Design review of an antibody Fv against a DUF982 protein

The target was a DUF982 domain-containing protein from Rhizobiaceae. Its site comprised a helical face, an adjoining loop and the C-terminal tail.

Target sequence: MLVNRWEKPLILERDGLRVTITSTEEGVNWLAHEPGQANQAWQHAWQTCRAVHEGRLPAEEARSAVLLAAANRRH

Starting Fv: VH: EVQLVQSGAEVKKPGESLKISCKGSGYTFTDGWIAWVRQMPGKGLEWMGMIIPYFLMARYSPSFQGQVTISADKSITTAYLQWSSLKASDTAMYYCARTMEINNRTLAYWGQGTLVTVSS VL: DIVMTQTPLSSPVTLGQPASISCRSSQSLDYDEDDIELSWLQQRPGQPPRLLIYKASDRASGVPDRFSGSGAGTDFTLKISRVEAEDVGVYYCMQVYKLPQTFGGGTKVEIK

Here is the predicted structure of the unmutated complex.
């Protein structure tokens, strides 16, 4: 599914390297590589990405949720 | 009860293609990730990659990127591992394993294994 | 990639005696104090791997309490308090901290 692009990309960091994320699918990929899936922000982002994939929420909701998950990571 | 049932043993020649399967049951198929793990004869375990069935998204260990394809068919709750051209060095036992939970990547449920033998 | 190093390679043990297996990771596996992303697997001869321990110290369902896991950061230990004949096999540590997931080289436990 490639229909869930975001108007503004997210620019995130992993292991000191910049990672640019432009869609819900790329957000799912970023979440899959994150440790600590028990974290509530991660779980919320995962469920939001699912809802967007199913057409129940706009793609920008996934962008916001992934950003929140990145902001709440512990290390 | 979560079960992963793999396809039967294969005897193949170098250059042949192969697709082996891992059928999940006893759970909602999209609620867990399926990993593939290789064990060469007399050797340890190697994580090859995984599929996230909800999104049909596969991720690979760098060692296996481009060497195999991991896929799934949600309608029959089955994950696949496939080669376009087998080598003798692909002779191994191949396991599928499911994560404990959607939010816990511990490999808690294991298939019985599929022995693949590649020889002239 | 996170490198997992296990010692010893082989652990011959007298029936009823303890066994101890070490695993070291090339980077910390602590997500936080209560979420250490290390697992231990048992592989009996001719069988698929079986989950024993997750989160460094939590026993999986059905695993006897003679198995215990400990450790944090980069150093981890699996202990079997009294080895039984059914414990013969190879034990692997595995990190689930990040992709790709990786295994230690394995430790063979056998009765001498």
């Amino acid at each position: 599914m490639l229909v869930n692009r975001w108007e503004k990309p997210l620019i995130l960091e992993r292991d000191g390297l910049r990672v640019t994320i432009t869609s819900t699918e790329e957000g799912v990929n970023w979440l899959a590589h994150e440790p600590g899936q028990a974290n509530q922000a991660w779980q919320h982002a995962w469920q939001t990405c699912r809802a967007v994939h199913e057409g129940r929420l706009p793609a920008e909701e996934a962008r916001s949720a992934v950003l929140l998950a990145a902001a709440n990571r512990r290390h | 009860e979560v079960q992963l049932v793999q396809s039967g043993a294969e005897v193949k020649k170098p250059g042949e293609s192969l697709k082996i399967s891992c059928k999940g049951s006893g759970y909602t198929f999209t609620d867990g990730w399926i990993a593939w793990v290789r064990q060469m004869p007399g050797k340890g375990l190697e994580w090859m990659g995984m599929i996230i069935p909800y999104f049909l998204m596969a991720r690979y260990s760098p060692s296996f990127q481009g060497q195999v394809t991991i896929s799934a068919d949600k309608s029959i709750t089955t994950a696949y591992l496939q080669w376009s051209s087998l080598k003798a060095s692909d002779t191994a036992m191949y396991y599928c394993a499911r994560t404990m939970e959607i939010n816990n990547r511990t490999l808690a449920y294991w298939g019985q294994g599929t022995l693949v033998t590649v020889s002239s | 990639d996170i490198v997992m190093t296990q010692t010893p390679l082989s652990s011959p043990v007298t029936l009823g005696q303890p066994a101890s297996i070490s695993c070291r990771s090339s980077q910390s596996l602590d997500y936080d104090e209560d979420d250490i992303e290390l697992s231990w697997l048992q592989q009996r001869p001719g069988q698929p791997p079986r989950l024993l321990i997750y989160k460094a110290s939590d026993r999986a369902s059905g695993v006897p309490d003679r198995f215990s896991g400990s450790g944090a950061g980069t150093d981890f230990t699996l202990k079997i308090s009294r080895v039984e004949a059914e414990d013969v096999g190879v034990y692997y540590c595995m990190q689930v901290y990040k992709l790709p997931q990786t295994f230690g080289g394995g430790t063979k436990v056998e009765i001498k």

None of these antibodies was made or assayed, and every structure and binding effect was predicted. H: and L: mark the antibody's heavy and light chains, each numbered sequentially, while target residues have no prefix.

In the starting model, the first lead, CDR-H2 lay against the helical face around Val28, Trp46 and Arg50. CDR-H3 and CDR-L1 met the loop from Glu34 to Gln37.

1. Carrying L:Glu37→Arg, the Fv was predicted to bind worse than the current lead. The CDR-L1 glutamate had hydrogen-bonded to the Gly36 backbone. The mutant could not be placed reliably, so a poor fit for a long, positive side chain was only an inference.

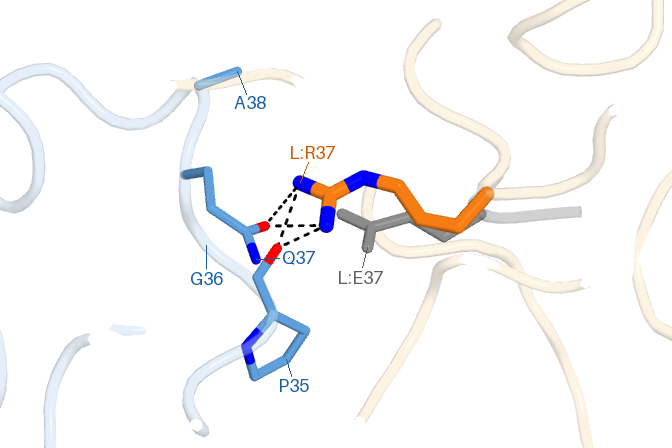
L:Glu37→Arg beside Pro35, Gly36 and Gln37, with the old side chain gray, the new one orange and target residues blue. In every panel, a dashed line is a polar contact in that particular model; only those that persist from model to model count as bonds in the text.

2. With H:Phe55→Leu and L:Asp35→Glu, modelled association deteriorated sharply, and no dependable binding geometry emerged. The CDR-H2 phenylalanine had nestled among Val28, Trp46, Cys49, Arg50 and His53, whereas the CDR-L1 aspartate only grazed Gly36 and Ala38. Losing the ring seemed the likelier cause, but the swaps were not separated.

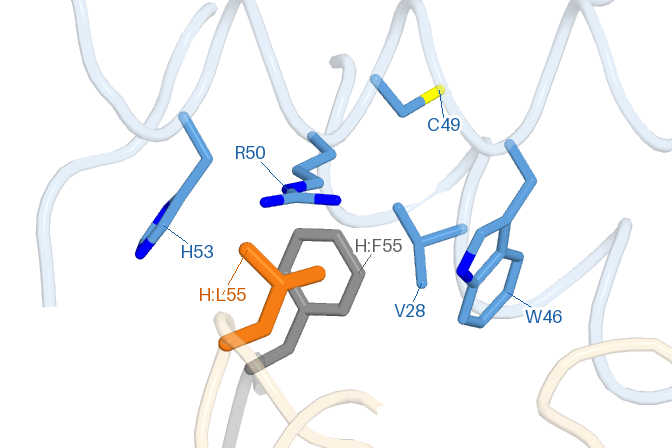
H:Phe55→Leu among Val28, Trp46, Cys49, Arg50 and His53.

3. The status of L:Glu37→Val was predicted affinity retained, and the lead stayed unchanged. Valine gave up the Gly36 hydrogen bond and made no lasting contact, while L:Tyr31 gained a hydrogen bond to Asn39. The glutamate's negative charge therefore appeared dispensable.

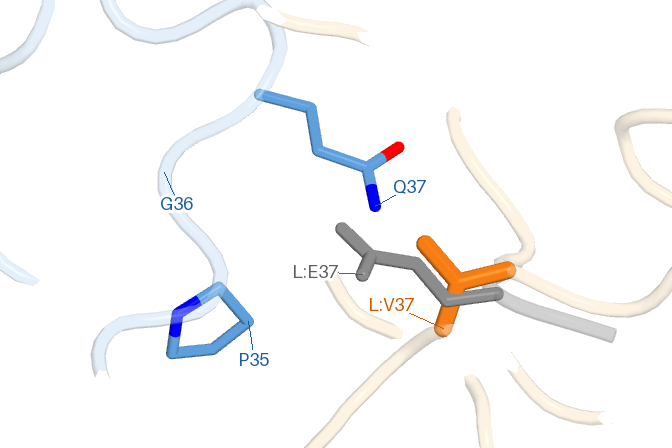
L:Glu37→Val beside Pro35, Gly36 and Gln37.

4. Predicted binding by the mutant with H:Arg105→Tyr and L:Leu99→Phe trailed far behind that of the current lead. The CDR-H3 arginine had hydrogen-bonded to Gln37 and the backbones of Ala32 and Glu34, and the CDR-L3 leucine had rested on His33. Tyrosine probably could not reproduce those bonds, but the mutant's placement was uncertain and neither swap was isolated.

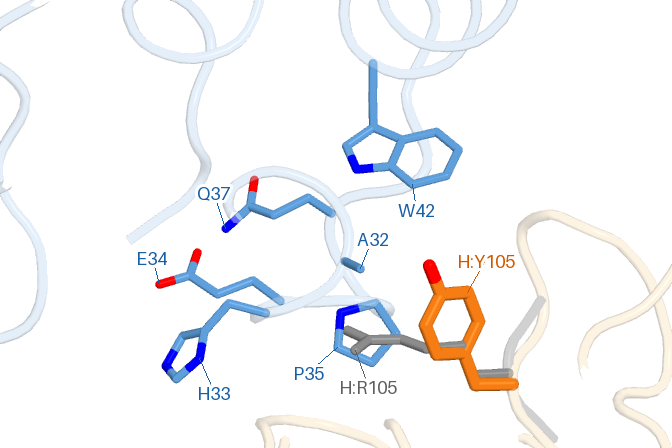
H:Arg105→Tyr near Ala32, His33, Glu34 and Gln37.

5. With H:Ile102→Val and H:Asn104→Lys, both in CDR-H3, computed engagement intensified, and this mutant became the current lead. The shorter valine lost isoleucine's contact with Trp46. Lysine, replacing an asparagine with no stable contact, lay against Trp46 and made a backbone hydrogen bond to Gln37, while H:Asn103 eased off Gln37. The loop may have seated better, though neither swap could be credited alone.

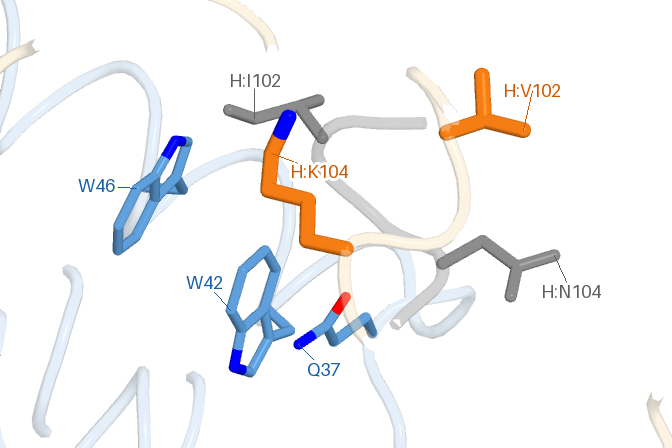
H:Ile102→Val and H:Asn104→Lys near Gln37, Trp42 and Trp46.

6. For H:Asn103→Leu, the binding prediction was parity with the current lead, and the swap was not kept. Asparagine had brushed Gln37, whereas leucine settled against Ala38. H:Arg105 and L:Glu37 also added contacts with the target loop, but none of this yielded a net gain.

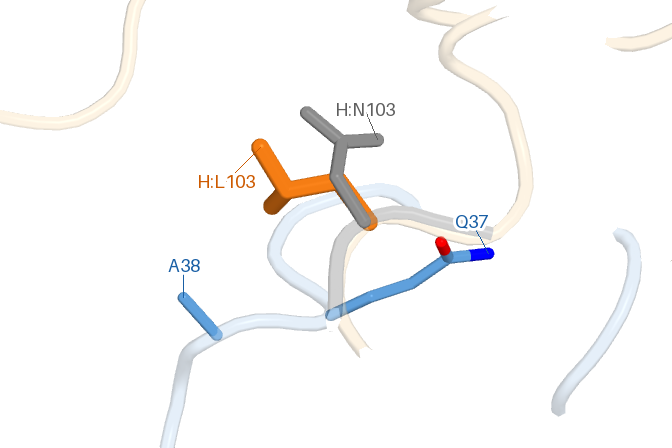
H:Asn103→Leu beside Gln37 and Ala38.

7. Carrying L:Tyr31→Phe, the Fv was expected to bind worse than the current lead. This CDR-L1 tyrosine had spanned Pro35, Gly36 and Arg74, hydrogen-bonding to the Arg74 backbone. Phenylalanine kept the loop contacts but traded Arg74 for Asn39, suggesting that the hydroxyl secured the target's tail.

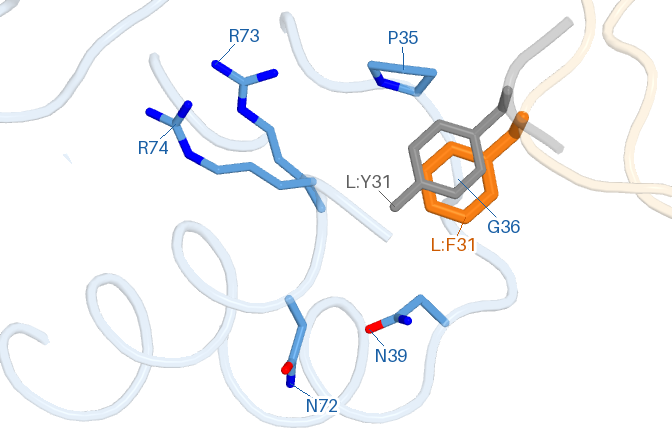
L:Tyr31→Phe near Pro35, Gly36, Asn39 and Arg74.

8. With L:Tyr31→Gln, predicted association deteriorated. Glutamine lost the tyrosine's packing and its bond to Arg74, and merely skimmed Arg73 and His75. A flexible polar group was apparently no substitute for a hydroxyl held on a ring.

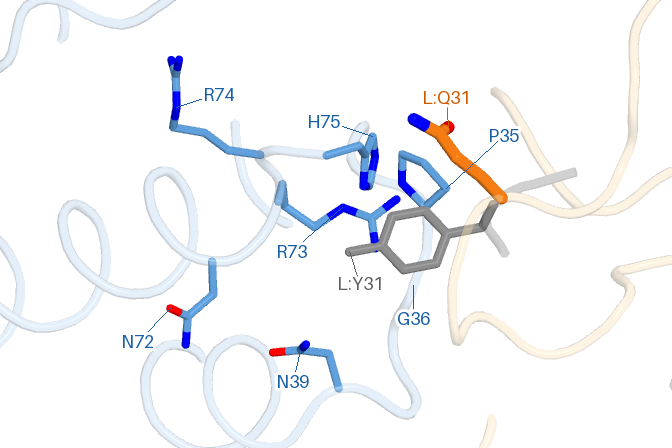
L:Tyr31→Gln near Pro35, Gly36, Arg73, Arg74 and His75.

9. The status of H:Arg105→Ile was computed affinity greatly diminished. Arginine had leaned on Gln37 and bonded to the Ala32 and Glu34 backbones, and without it the model found no convincing arrangement. Isoleucine's side chain cannot donate hydrogen bonds to backbone carbonyls, which plausibly explained the loss.

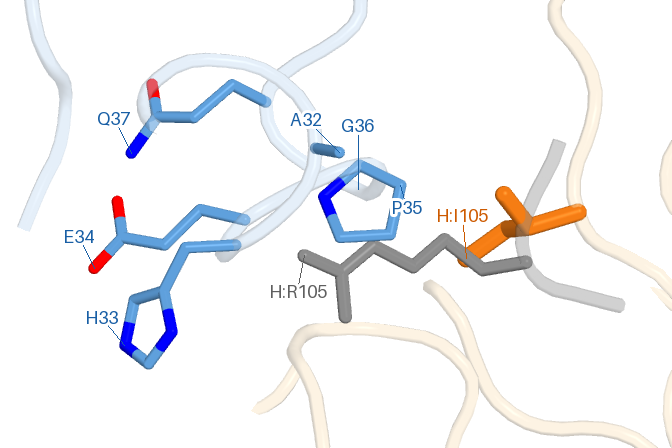
H:Arg105→Ile near Ala32, His33, Glu34 and Gln37.

10. Modelled binding by the L:Glu37→Tyr mutant surpassed that of the current lead, and the swap was carried forward. In this background glutamate had only glanced off Pro35. Tyrosine lay against that proline and hydrogen-bonded to the Gly36 backbone. Aromatic rings pair well with proline, so tyrosine probably offered a fit that valine and arginine lacked.

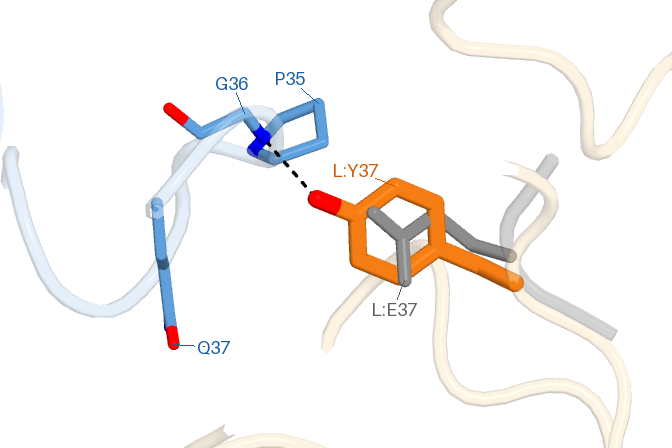
L:Glu37→Tyr beside Pro35, Gly36 and Gln37.

11. The H:Phe55→Ile mutant's predicted engagement faded severely. Isoleucine kept Val28 and His53 and reached Glu25, but lost Trp46, Cys49 and Arg50. Neighbouring contacts shifted too, with H:Ile52 moving from Trp46 to Val28 and H:Met57 leaving Val28. A branched side chain apparently could not fill the space occupied by the flat ring.

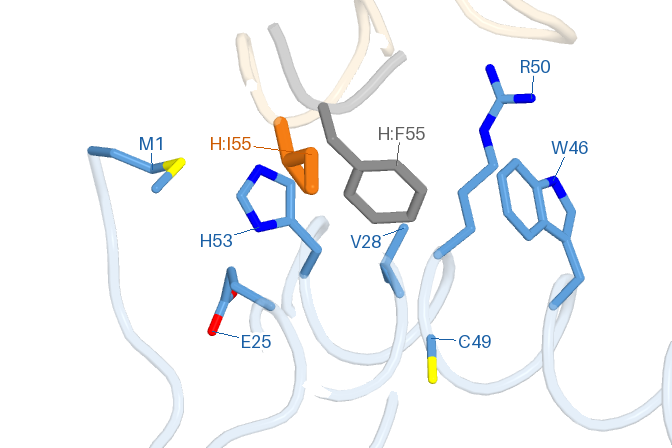
H:Phe55→Ile among Glu25, Val28, Trp46, Cys49, Arg50 and His53.

12. For the reversion H:Lys104→Asn, computed binding was on a par with the current lead, which kept its lysine. Asparagine preserved the backbone hydrogen bond to Gln37 but not the contact with Trp46. The lysine side chain thus seemed to contribute little in this background.

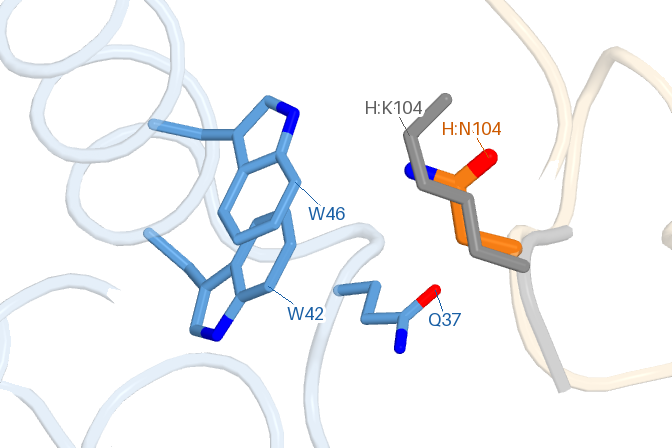
H:Lys104→Asn near Gln37, Trp42 and Trp46.

13. Carrying H:Tyr54→Phe, the Fv was predicted to bind better and became the current lead. This CDR-H2 ring still covered Arg50, His53 and Glu54, but the hydrogen bond to Glu54 disappeared. The contacts did not explain the gain, although the bond may not have repaid the cost of stripping water from its partners.

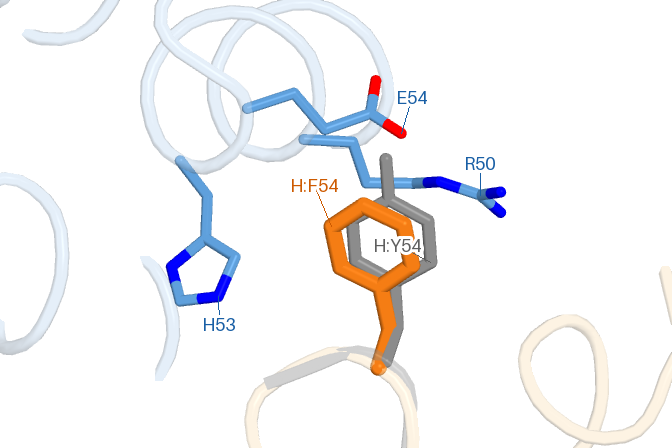
H:Tyr54→Phe beside Arg50, His53 and Glu54.

14. With H:Phe55→Pro, modelled association deteriorated greatly. Proline left the phenylalanine's pocket for Met1 and Glu25. H:Phe54 moved onto Val28, Trp46 and Cys49 and away from Glu54, evidently without compensating. Proline's backbone restrictions may have compounded the loss of the ring.

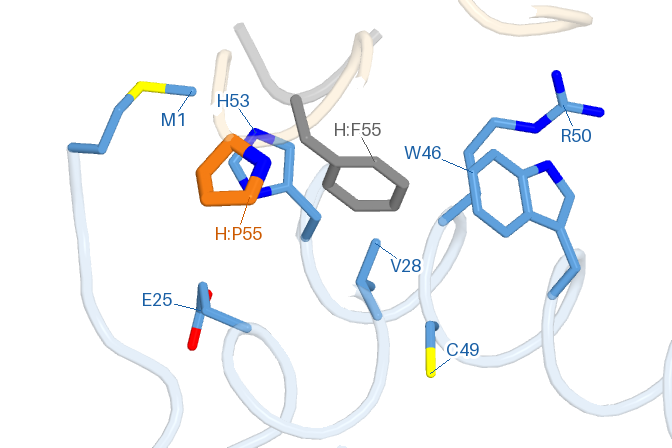
H:Phe55→Pro with Met1, Glu25, Val28, Trp46 and Cys49.

15. The status of L:Tyr97→Phe was expected affinity retained, and the lead kept tyrosine. Both rings at this CDR-L3 position sat against Pro35, so the hydroxyl appeared unnecessary.

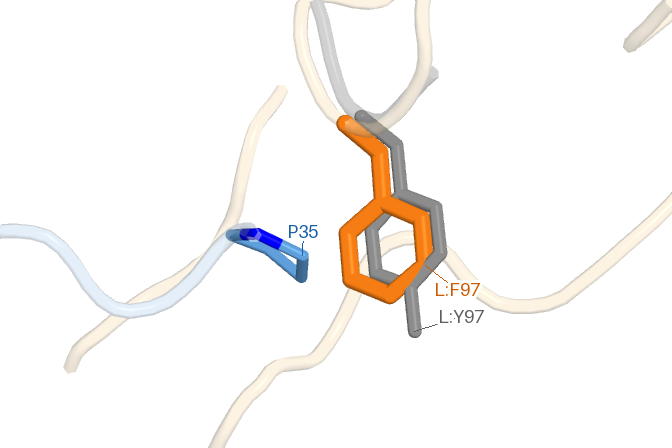
L:Tyr97→Phe beside Pro35.

16. Computed binding by the mutant with H:Trp33→Phe and H:Phe54→Tyr fell far short of the current lead's. The smaller CDR-H1 ring kept Trp46 but lost Ala32, while tyrosine regained its bond to Glu54. Undoing the earlier gain at H:54 probably explained part of the drop, and its size suggested a further cost from losing tryptophan.

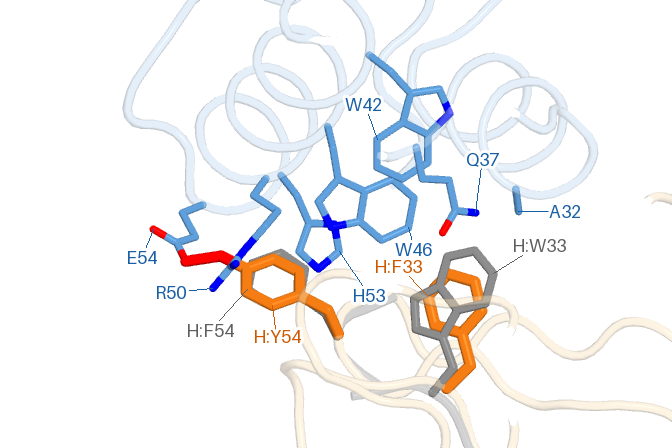
H:Trp33→Phe and H:Phe54→Tyr near Ala32, Trp46, Arg50, His53 and Glu54.

17. The L:Asp35→Gly mutant's engagement was predicted to fade. Aspartate had lightly touched Gly36 and Gln37, while glycine held no contact and neighbouring L:Asp34 formed hydrogen bonds to both backbones. These contacts did not account for the loss, though glycine may have loosened CDR-L1.

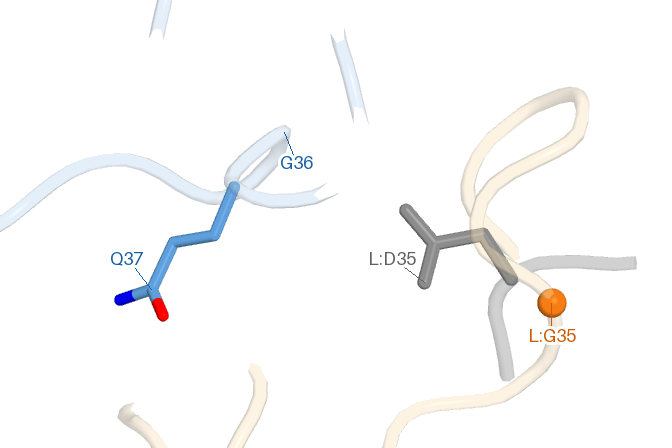
L:Asp35→Gly beside Gly36 and Gln37.

18. For H:Phe54→Trp with H:Lys104→Arg, the binding prediction was a large loss relative to the current lead. Tryptophan gained a hydrogen bond to the Arg50 backbone but lost His53. Arginine kept lysine's contacts with Gln37 and Trp46 but brought its positive charge close to Arg50. Either excess bulk or repulsion, or both, could have been responsible.

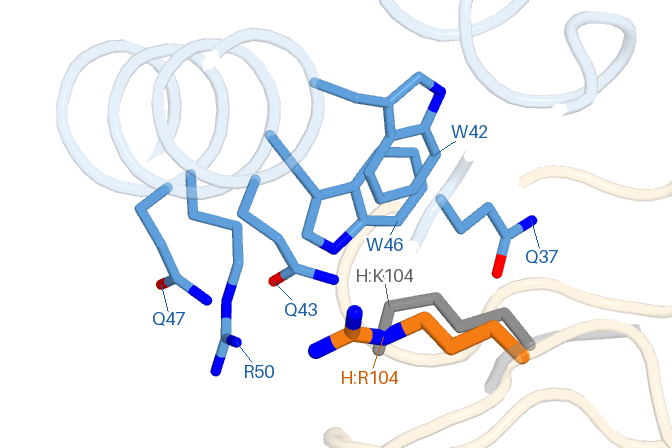
H:Lys104→Arg near Gln37, Trp46 and Arg50.

The best design overall was mutant 13, which carried H:Tyr54→Phe, H:Ile102→Val, H:Asn104→Lys and L:Glu37→Tyr. It was predicted to bind far better than the starting Fv, and its interface was modelled with confidence.

Final Fv: VH: EVQLVQSGAEVKKPGESLKISCKGSGYTFTDGWIAWVRQMPGKGLEWMGMIIPFFLMARYSPSFQGQVTISADKSITTAYLQWSSLKASDTAMYYCARTMEVNKRTLAYWGQGTLVTVSS VL: DIVMTQTPLSSPVTLGQPASISCRSSQSLDYDEDDIYLSWLQQRPGQPPRLLIYKASDRASGVPDRFSGSGAGTDFTLKISRVEAEDVGVYYCMQVYKLPQTFGGGTKVEIK

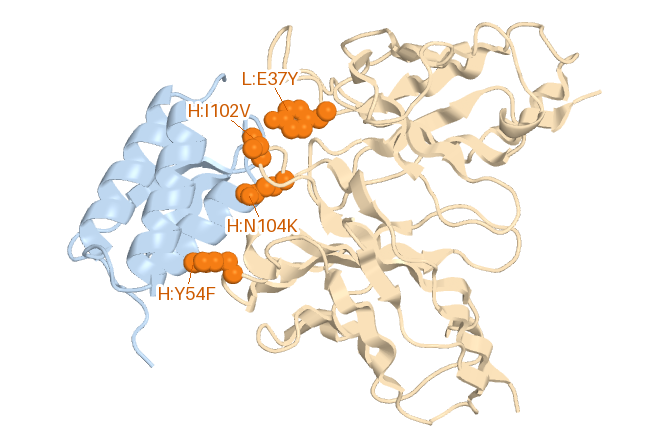
The final complex, with the target pale blue, the binder pale orange and side chains that differ from the start as orange spheres.

On the helical face, the predictions favored aromatic packing: H:Phe55 in the pocket formed by Val28, Trp46, Cys49, Arg50 and His53, H:Phe54 beside it, and probably H:Trp33 across Ala32 and Trp46. Along the target loop they favored side chains that hydrogen-bond to backbone, with H:Arg105 reaching Ala32 through Glu34. Tyrosine suited both L:31 and L:37, where the rings met Pro35 and the residues bonded to the tail and loop respectively. The final model also held salt bridges from H:Asp31 to Arg50, L:Asp32 to Arg74 and L:Lys98 to Asp15, although no swap probed them.

The predictions tolerated leucine at H:103, asparagine at H:104 and phenylalanine at L:97. They disfavored aliphatic residues or proline at H:55, replacement of H:Arg105 or L:Tyr31, arginine at L:37 and glycine at L:35. Tryptophan at H:54 and arginine at H:104, near the target's Arg50, were disfavored as a pair, with their separate costs unknown.